# Side-chain edits at the interface of an antibody Fv and an ABM domain protein

A glutamate in a loop near the target's C-terminus stood out in the modelled site, because both antibody chains made hydrogen bonds to it. The target was an ABM domain-containing protein from Tenacibaculum, and the binder was an antibody Fv. Every structure and every effect on binding came from a predictive model's assessment of the interface, and none was measured.

Target sequence: MKKVIIVHLEIKQESRESFMKETFSITSKSKEEIGCLEYNVLENCYSENKFMIYEVYENNKAFDDHKESEHYKKYISFVMPILAKEPVIEIY

Starting design: VH: QVQLVQSGAEVKKPGSSVKVSCKASGGTFRRYVISWVRQAPGQGLEWMGGIITRSGTANYAQKFQGRVTITADESTSTAYMELSSLRSEDTAVYYCARGPLYGASIQFWGQGTLVTVSS VL: DIVMTQSPDSLAVSLGERATINCKSSQSYIDDLLQRPGLAWYQQKPGQPPKLLIYWASNRASGVPDRFSGSGSGTDFTLTISSLQAEDVAVYYCQQNNDGIITFGQGTKVEIK

A model of the two together, with the target as the first chain:
């Protein structure tokens, strides 16, 4: 029933500061969603600018609600231009 | 670095089958899609199908449904494409290629395998 | 399956001039996860496998020169080479990924005029 999302991101160095700021914002707003159980941003300690976002939602509807949110849509529009390569996404 | 190495060229008779291998190295095998794309001489690119390496779930282009089988062996990091009931128009270079589970990009391509079908 | 139609089939452009290639899909598709069209552009030179240029309609792949750009939405997409170089002589393909089903355009040959 729980939905687990793992997103692997590689960020252009010149965009690191704005990435950290905007990712903190979406983290905060996502944690306010009733069905969002976890939202954690991790950086690979051996590879600067390689991040993983670990997300857990109560069920499919909770994840669908997240994808329809304004903070999600805003974040996707922000982050896509600053990626060094296409993200790797895993859904369980 | 990610590398896809395919099996060598083959010459086949009409009505037979061919199985092309694609060994992946230099990266994680389980988190991607391995696609098979062919290109007949002087022609464009034609997607045949792909396999989600983690689950073994394969999808096929409608044109090849029933004639193509795509499989993966995680223990050897190798994907396979088998095309049956070969015809002369199946003469082509066959590429394996790796892309993400969710996305549009096919960034890593094998060197290609020429399959020639002639009597 | 989706049909991807490129225009023109071939194109001759003077060095340093703009080349424009259009791609039209028979069906619009936006992935709700990515919020982007599953649309990519590839360059292929003789005897080589294709090389990724653009993904998600407008994102330039790593190592691709700034002169390459992609645009468009819905069913209509464009690849632009702002200042054609000699090494840009190739066949170009658009490609759509519609929920795991991939379709290529027929290709556009770009030559130096």
């Amino acid at each position: 029933m729980k939905k687990v999302i793992i997103v692997h991101l590689e960020i252009k160095q010149e965009s690191r500061e704005s990435f950290m700021k905007e990712t903190f914002s979406i983290t905060s707003k996502s944690k306010e969603e009733i069905g969002c159980l976890e939202y954690n941003v991790l950086e690979n300690c051996y590879s600067e600018n390689k991040f993983m976002i670990y997300e857990v939602y109560e069920n499919n509807k909770a994840f669908d609600d997240h994808k329809e949110s304004e903070h999600y849509k805003k974040y996707i529009s922000f982050v896509m231009p600053i990626l060094a390569k296409e993200p790797v996404i895993e859904i369980y | 670095q990610v590398q896809l190495v395919q099996s060598g060229a083959e010459v086949k008779k009409p009505g037979s089958s061919v199985k092309v291998s694609c060994k992946a190295s230099g990266g994680t095998f389980r988190r991607y899609v391995i696609s098979w794309v062919r290109q007949a001489p002087g022609q464009g690119l034609e997607w045949m199908g792909g396999i989600i390496t983690r689950s073994g779930t394969a999808n096929y282009a409608q044109k090849f449904q029933g004639r193509v089988t795509i499989t993966a062996d995680e223990s050897t990091s190798t994907a396979y494409m088998e095309l049956s009931s070969l015809r002369s128009e199946d003469t082509a270079v066959y590429y394996c290629a790796r892309g993400p589970l969710y996305g549009a990009s096919i960034q890593f391509w094998g060197q290609g395998t020429l399959v020639t079908v002639s009597s | 399956d989706i049909v991807m139609t490129q225009s023109p089939d071939s194109l001759a452009v003077s060095l340093g001039e703009r080349a424009t290639i259009n791609c039209k899909s028979s069906q619009s598709y936006i992935d709700d996860l990515l919020q982007r069209p599953g649309l990519a552009w590839y360059q292929q030179k003789p005897g080589q496998p294709p090389k990724l240029l653009i993904y998600w309609a407008s994102n330039r792949a790593s190592g691709v020169p700034d002169r390459f750009s992609g645009s468009g939405s819905g069913t209509d997409f464009t690849l632009t080479i702002s200042s054609l170089q000699a090494e840009d002589v190739a066949v170009y393909y658009c490609q759509q990924n519609n929920d795991g089903i991939i379709t290529f355009g027929q290709g556009t040959k770009v030559e130096i005029k």

Numbering is sequential along each chain. Binder residues are marked VH or VL, and unmarked residues belong to the target. Each round edited the best design so far, called the reference.

1. The VH S105I variant was predicted to lose affinity for the target. In CDR-H3, the serine had hydrogen-bonded to the loop glutamate, Glu86, through both backbone and side chain. Isoleucine, which has no hydroxyl, only grazed it. VH Ala104 and VL Trp56 also lost their bonds to Glu86, suggesting that the branched side chain disturbed a shared polar network.

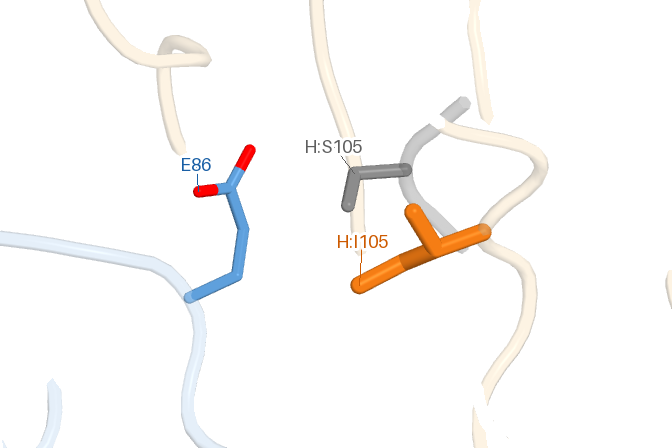
VH S105I beside Glu86, with the old side chain in gray, the new one in orange and the target in blue. Here and below, any dashes link polar atoms that lie close in one sampled model; the description keeps to bonds found in a majority of the models.

2. For VL W56N, the computed verdict was much poorer binding. The CDR-L2 tryptophan had lain against Met80, Leu83, Glu86 and Pro87 while hydrogen-bonding to Glu86. With asparagine, the complex could not be modelled reliably, so the new contacts were unknown. A small amide probably could not replace the broad indole surface.

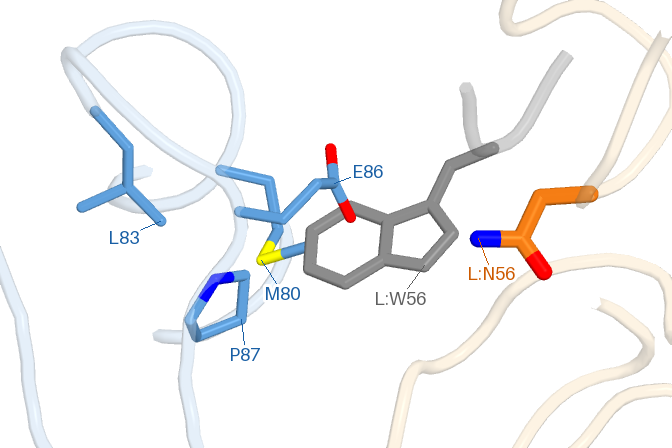
VL W56N with target Met80, Leu83, Glu86 and Pro87.

3. Our model estimated that VL Q35G diminished binding. The CDR-L1 glutamine had rested on helical Ile76, whereas glycine made no lasting contact. VL Leu34 gained packing against Ile89, but this apparently did not offset the missing side chain or a more flexible loop.

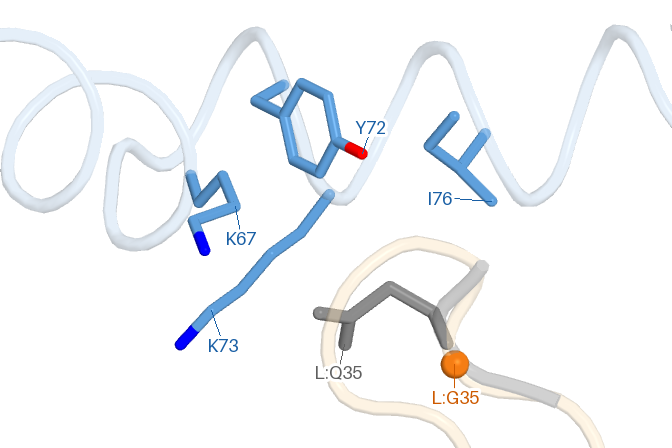
VL Q35G with target Lys67, Tyr72, Lys73 and Ile76.

4. The VL D32Y variant was expected to lose affinity. The CDR-L1 aspartate had formed a salt bridge with Lys67. Tyrosine still touched that lysine and added packing and a hydrogen bond to Glu68, so the charge pair seemed more valuable than the neutral contacts replacing it.

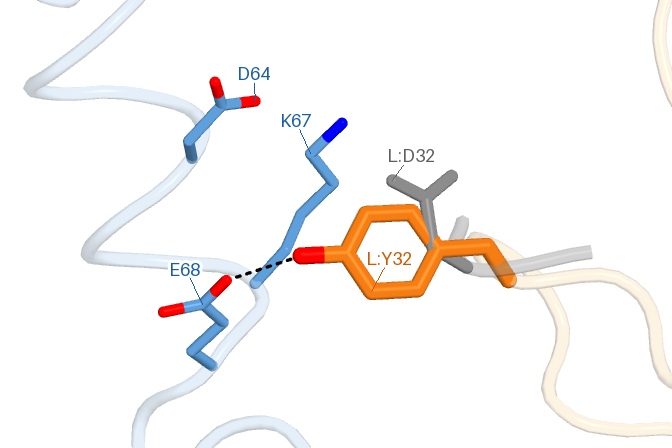
VL D32Y with target Asp64, Lys67 and Glu68.

5. The prediction for VL L34F was improved binding, and the variant became the reference. In CDR-L1, leucine had only brushed Ile76 and Ile89, but phenylalanine settled against Met80, Pro87 and Ile89, probably filling this hydrophobic patch better. VL Leu33 shifted from Ile89 to Phe63 and Ile91. The gain came although VH Ser105 lost its backbone bond to Glu86 and VL Trp56 left Pro87.

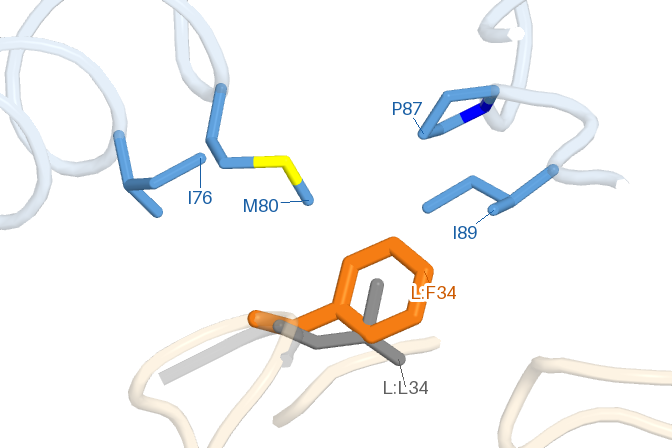
VL L34F with target Ile76, Met80, Pro87 and Ile89.

6. By the model's estimate, VL Q35K boosted binding, and it was carried forward. Where glutamine had leaned on Ile76, lysine lay along Tyr72, hydrogen-bonded to the Lys67 backbone and formed a salt bridge with Glu68. Its long stem and charged tip appeared to suit this helical surface, outweighing a new approach of VL Asp32 to the similarly charged Glu68.

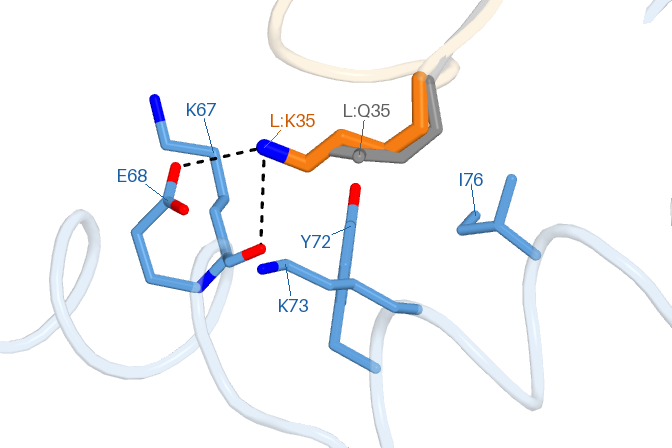
VL Q35K with target Lys67, Glu68, Tyr72 and Ile76.

7. The VL I30Y variant was predicted to give up affinity. Neither side chain held a steady target contact at this CDR-L1 position. VL Leu33 lost its packing against Ile91, which hinted at a loop shift but did not settle the cause.

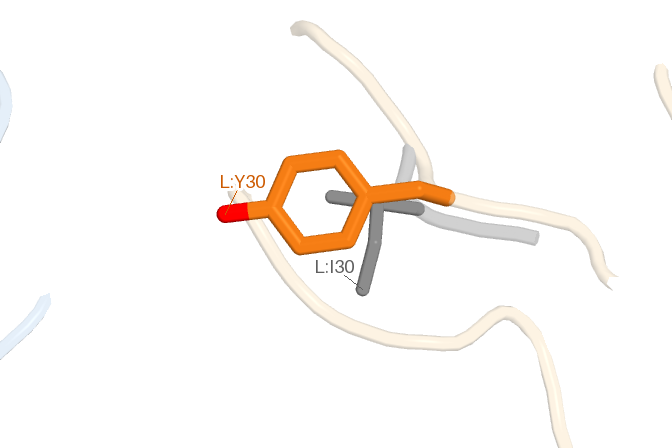
VL I30Y, with no target residue near enough to draw.

8. For VL D31S, the modelled result was improved binding, and the edit joined the reference. Neither residue engaged the target from this CDR-L1 position. Elsewhere, VH Pro100 gained contact with Glu86 and Val88, and VH Arg31 with Val88, while VL Leu33 left Ile91. The benefit was presumably indirect, perhaps a small reseating of the Fv.

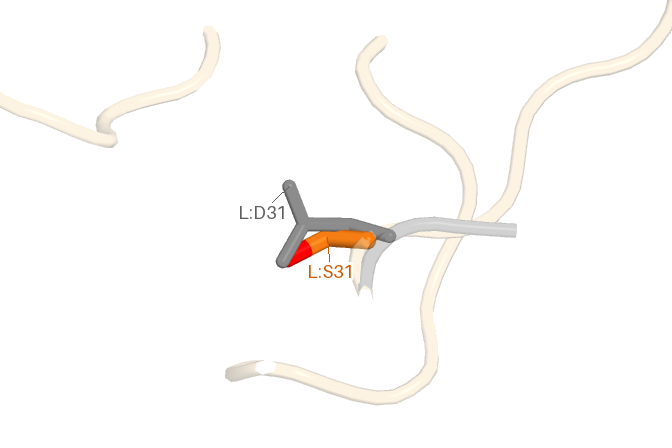
VL D31S, with no target residue in range.

9. Our model estimated that the reversion VL F34L weakened binding. Leucine kept Met80 but lost the ring's contacts with Pro87 and Ile89. VL Leu33 regained Ile91, apparently too little to compensate for the poorer coverage of the patch.

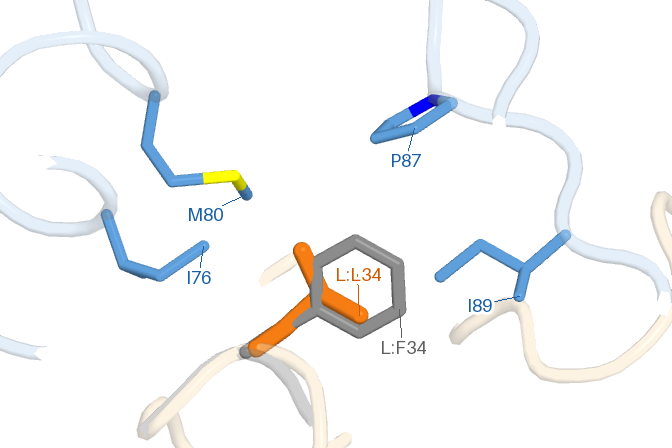
VL F34L with target Ile76, Met80, Pro87 and Ile89.

10. The variant combining VH R31N and VL D32P was expected to lose affinity. The CDR-H1 arginine had touched His8 and Val88 and formed a salt bridge with Glu90; asparagine kept only packing and a hydrogen bond with Glu90. The VL proline gave up the Lys67 salt bridge and scarcely reached Lys67 or Tyr72. Both charge pairs vanished together, so their costs could not be separated.

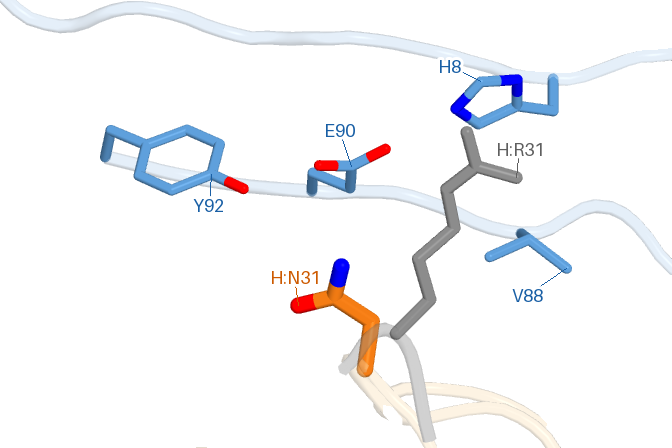
VH R31N with target His8, Val88, Glu90 and Tyr92.

11. The computed verdict on VH S105T was poorer binding. Threonine preserved serine's hydrogen bond to Glu86 and added packing there, but VL Tyr55 lost its bond to the Glu86 backbone. As with isoleucine, branching may have crowded the groups around this glutamate.

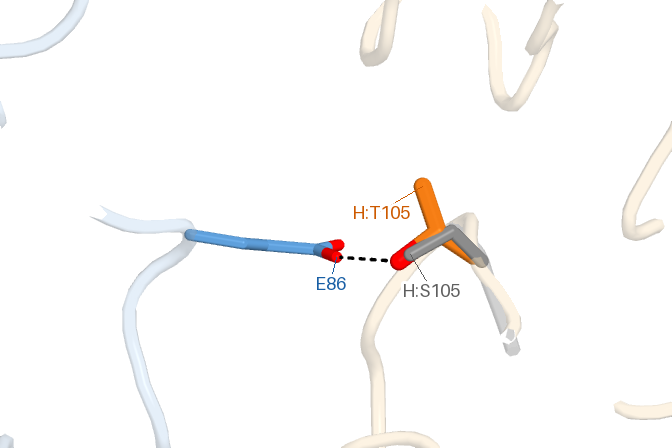
VH S105T with target Glu86.

12. The model indicated that VH T28I with VL I30Y boosted binding, and both entered the reference. Neither position, in CDR-H1 and CDR-L1 respectively, had a stable target contact before or after. VH Tyr32 regained Val88 and VL Leu33 regained Ile91, suggesting an indirect effect. VL I30Y alone had fared worse in round 7, but on an earlier reference, so neither edit could be given the credit.

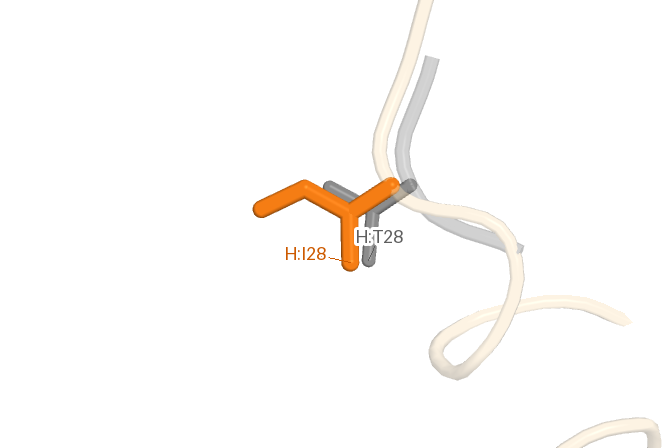
VH T28I, with no target residue close enough to show.

13. The variant carrying VL F34W and VL Y55G was predicted to lose a great deal of affinity. Tryptophan retained phenylalanine's partners and added Ile76, while glycine removed the framework tyrosine's packing against Glu86 and its bond to that residue's backbone. VH Pro100 also lost Val88, and VL Leu33 lost Phe63 and Ile91. This round alone could not apportion the damage.

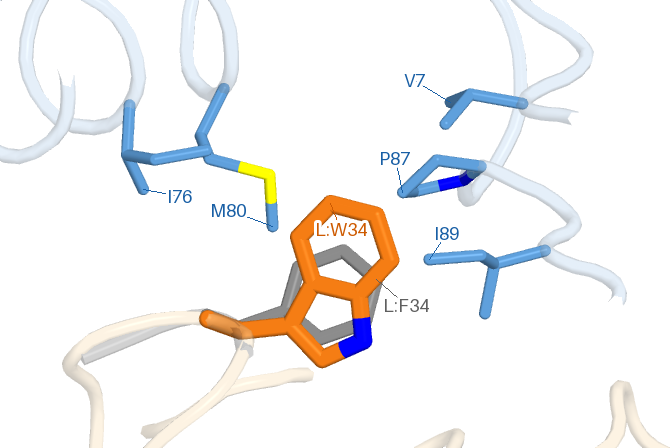
VL F34W with target Val7, Ile76, Met80, Pro87 and Ile89.

14. For VL D32Y, repeated on the current reference, the prediction was much poorer binding. Tyrosine removed the acid's close approach to Asp64 and Glu68, but forfeited the Lys67 salt bridge and only skimmed Glu68 and Tyr72. VL Leu33 also lost Ile91. Unlike in round 4, no new hydrogen bond formed, which may explain the larger penalty.

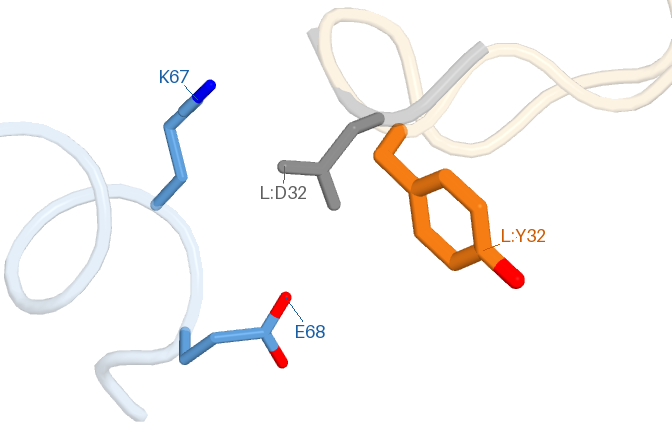
VL D32Y with target Lys67 and Glu68.

15. Our model estimated that VL F34W alone diminished binding. Tryptophan again added Ile76 to Met80, Pro87 and Ile89, so the contacts did not explain the decline; the indole may have been too bulky. The steeper fall in round 13, from the same reference, pointed to an additional cost of VL Y55G.

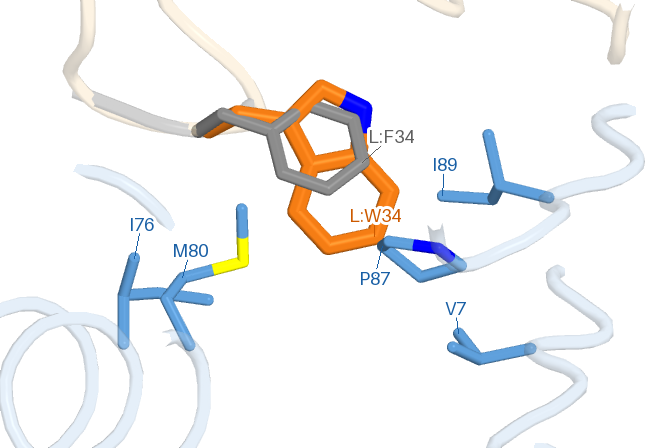
VL F34W among target Val7, Ile76, Met80, Pro87 and Ile89.

16. The VL F34L variant, tried again, was expected to lose affinity sharply. Leucine once more kept only Met80. This time VL Asp32 also lost its packing against Lys67, and VL Leu33 against Phe63, suggesting that the ring helped to position its CDR-L1 neighbours.

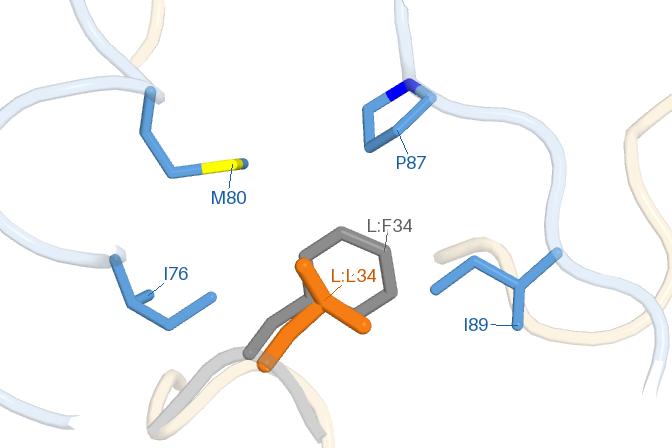
VL F34L beside target Ile76, Met80, Pro87 and Ile89.

17. The modelled result for VH R31S with VL F34Y was much poorer binding. Serine touched and hydrogen-bonded to Glu90 but lost arginine's salt bridge and His8 contact. Tyrosine kept all of phenylalanine's partners, although its hydroxyl may have been ill suited to nonpolar surroundings. Either edit, or both, could have been responsible.

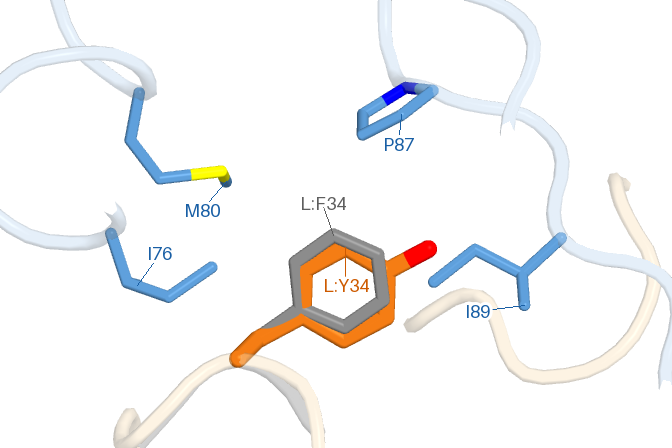
VL F34Y with target Ile76, Met80, Pro87 and Ile89.

The best design was the reference established in round 12, carrying VH T28I and VL I30Y, D31S, L34F and Q35K. It was predicted to bind far better than the starting design, and its interface was modelled with confidence.

Final design: VH: QVQLVQSGAEVKKPGSSVKVSCKASGGIFRRYVISWVRQAPGQGLEWMGGIITRSGTANYAQKFQGRVTITADESTSTAYMELSSLRSEDTAVYYCARGPLYGASIQFWGQGTLVTVSS VL: DIVMTQSPDSLAVSLGERATINCKSSQSYYSDLFKRPGLAWYQQKPGQPPKLLIYWASNRASGVPDRFSGSGSGTDFTLTISSLQAEDVAVYYCQQNNDGIITFGQGTKVEIK

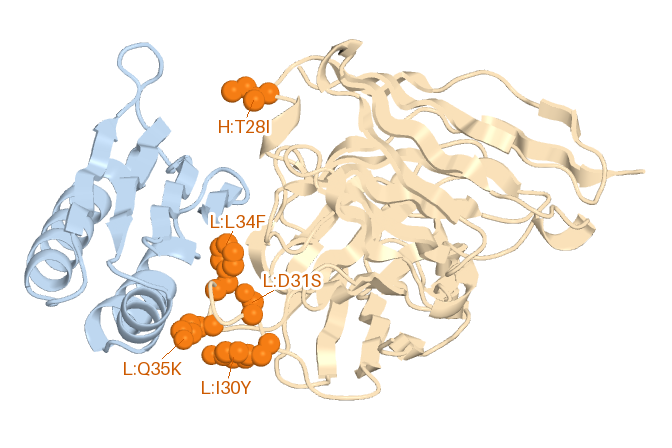
The final complex, with the target in pale blue, the binder in pale orange and the side chains that differ from the start as orange spheres.

Taken together, the predictions favored a CDR-L1 that combined hydrophobic fit with paired charges. Phenylalanine at VL 34 suited Met80, Pro87 and Ile89 better than the smaller leucine or the larger tryptophan. Lysine at VL 35 paired with Glu68, and aspartate at VL 32 with Lys67. Arginine at VH 31 seemed worth keeping opposite Glu90, although it was only replaced alongside other edits. Positions without direct contacts also mattered, but offered no clear chemical rule.

Around Glu86, the predictions favored an intact set of hydrogen bonds, with a small serine at VH 105, tyrosine at VL 55 and tryptophan at VL 56. They argued against branched side chains at VH 105, against stripping those VL aromatics or the side chain at VL 35, and against trading salt bridges for neutral contacts.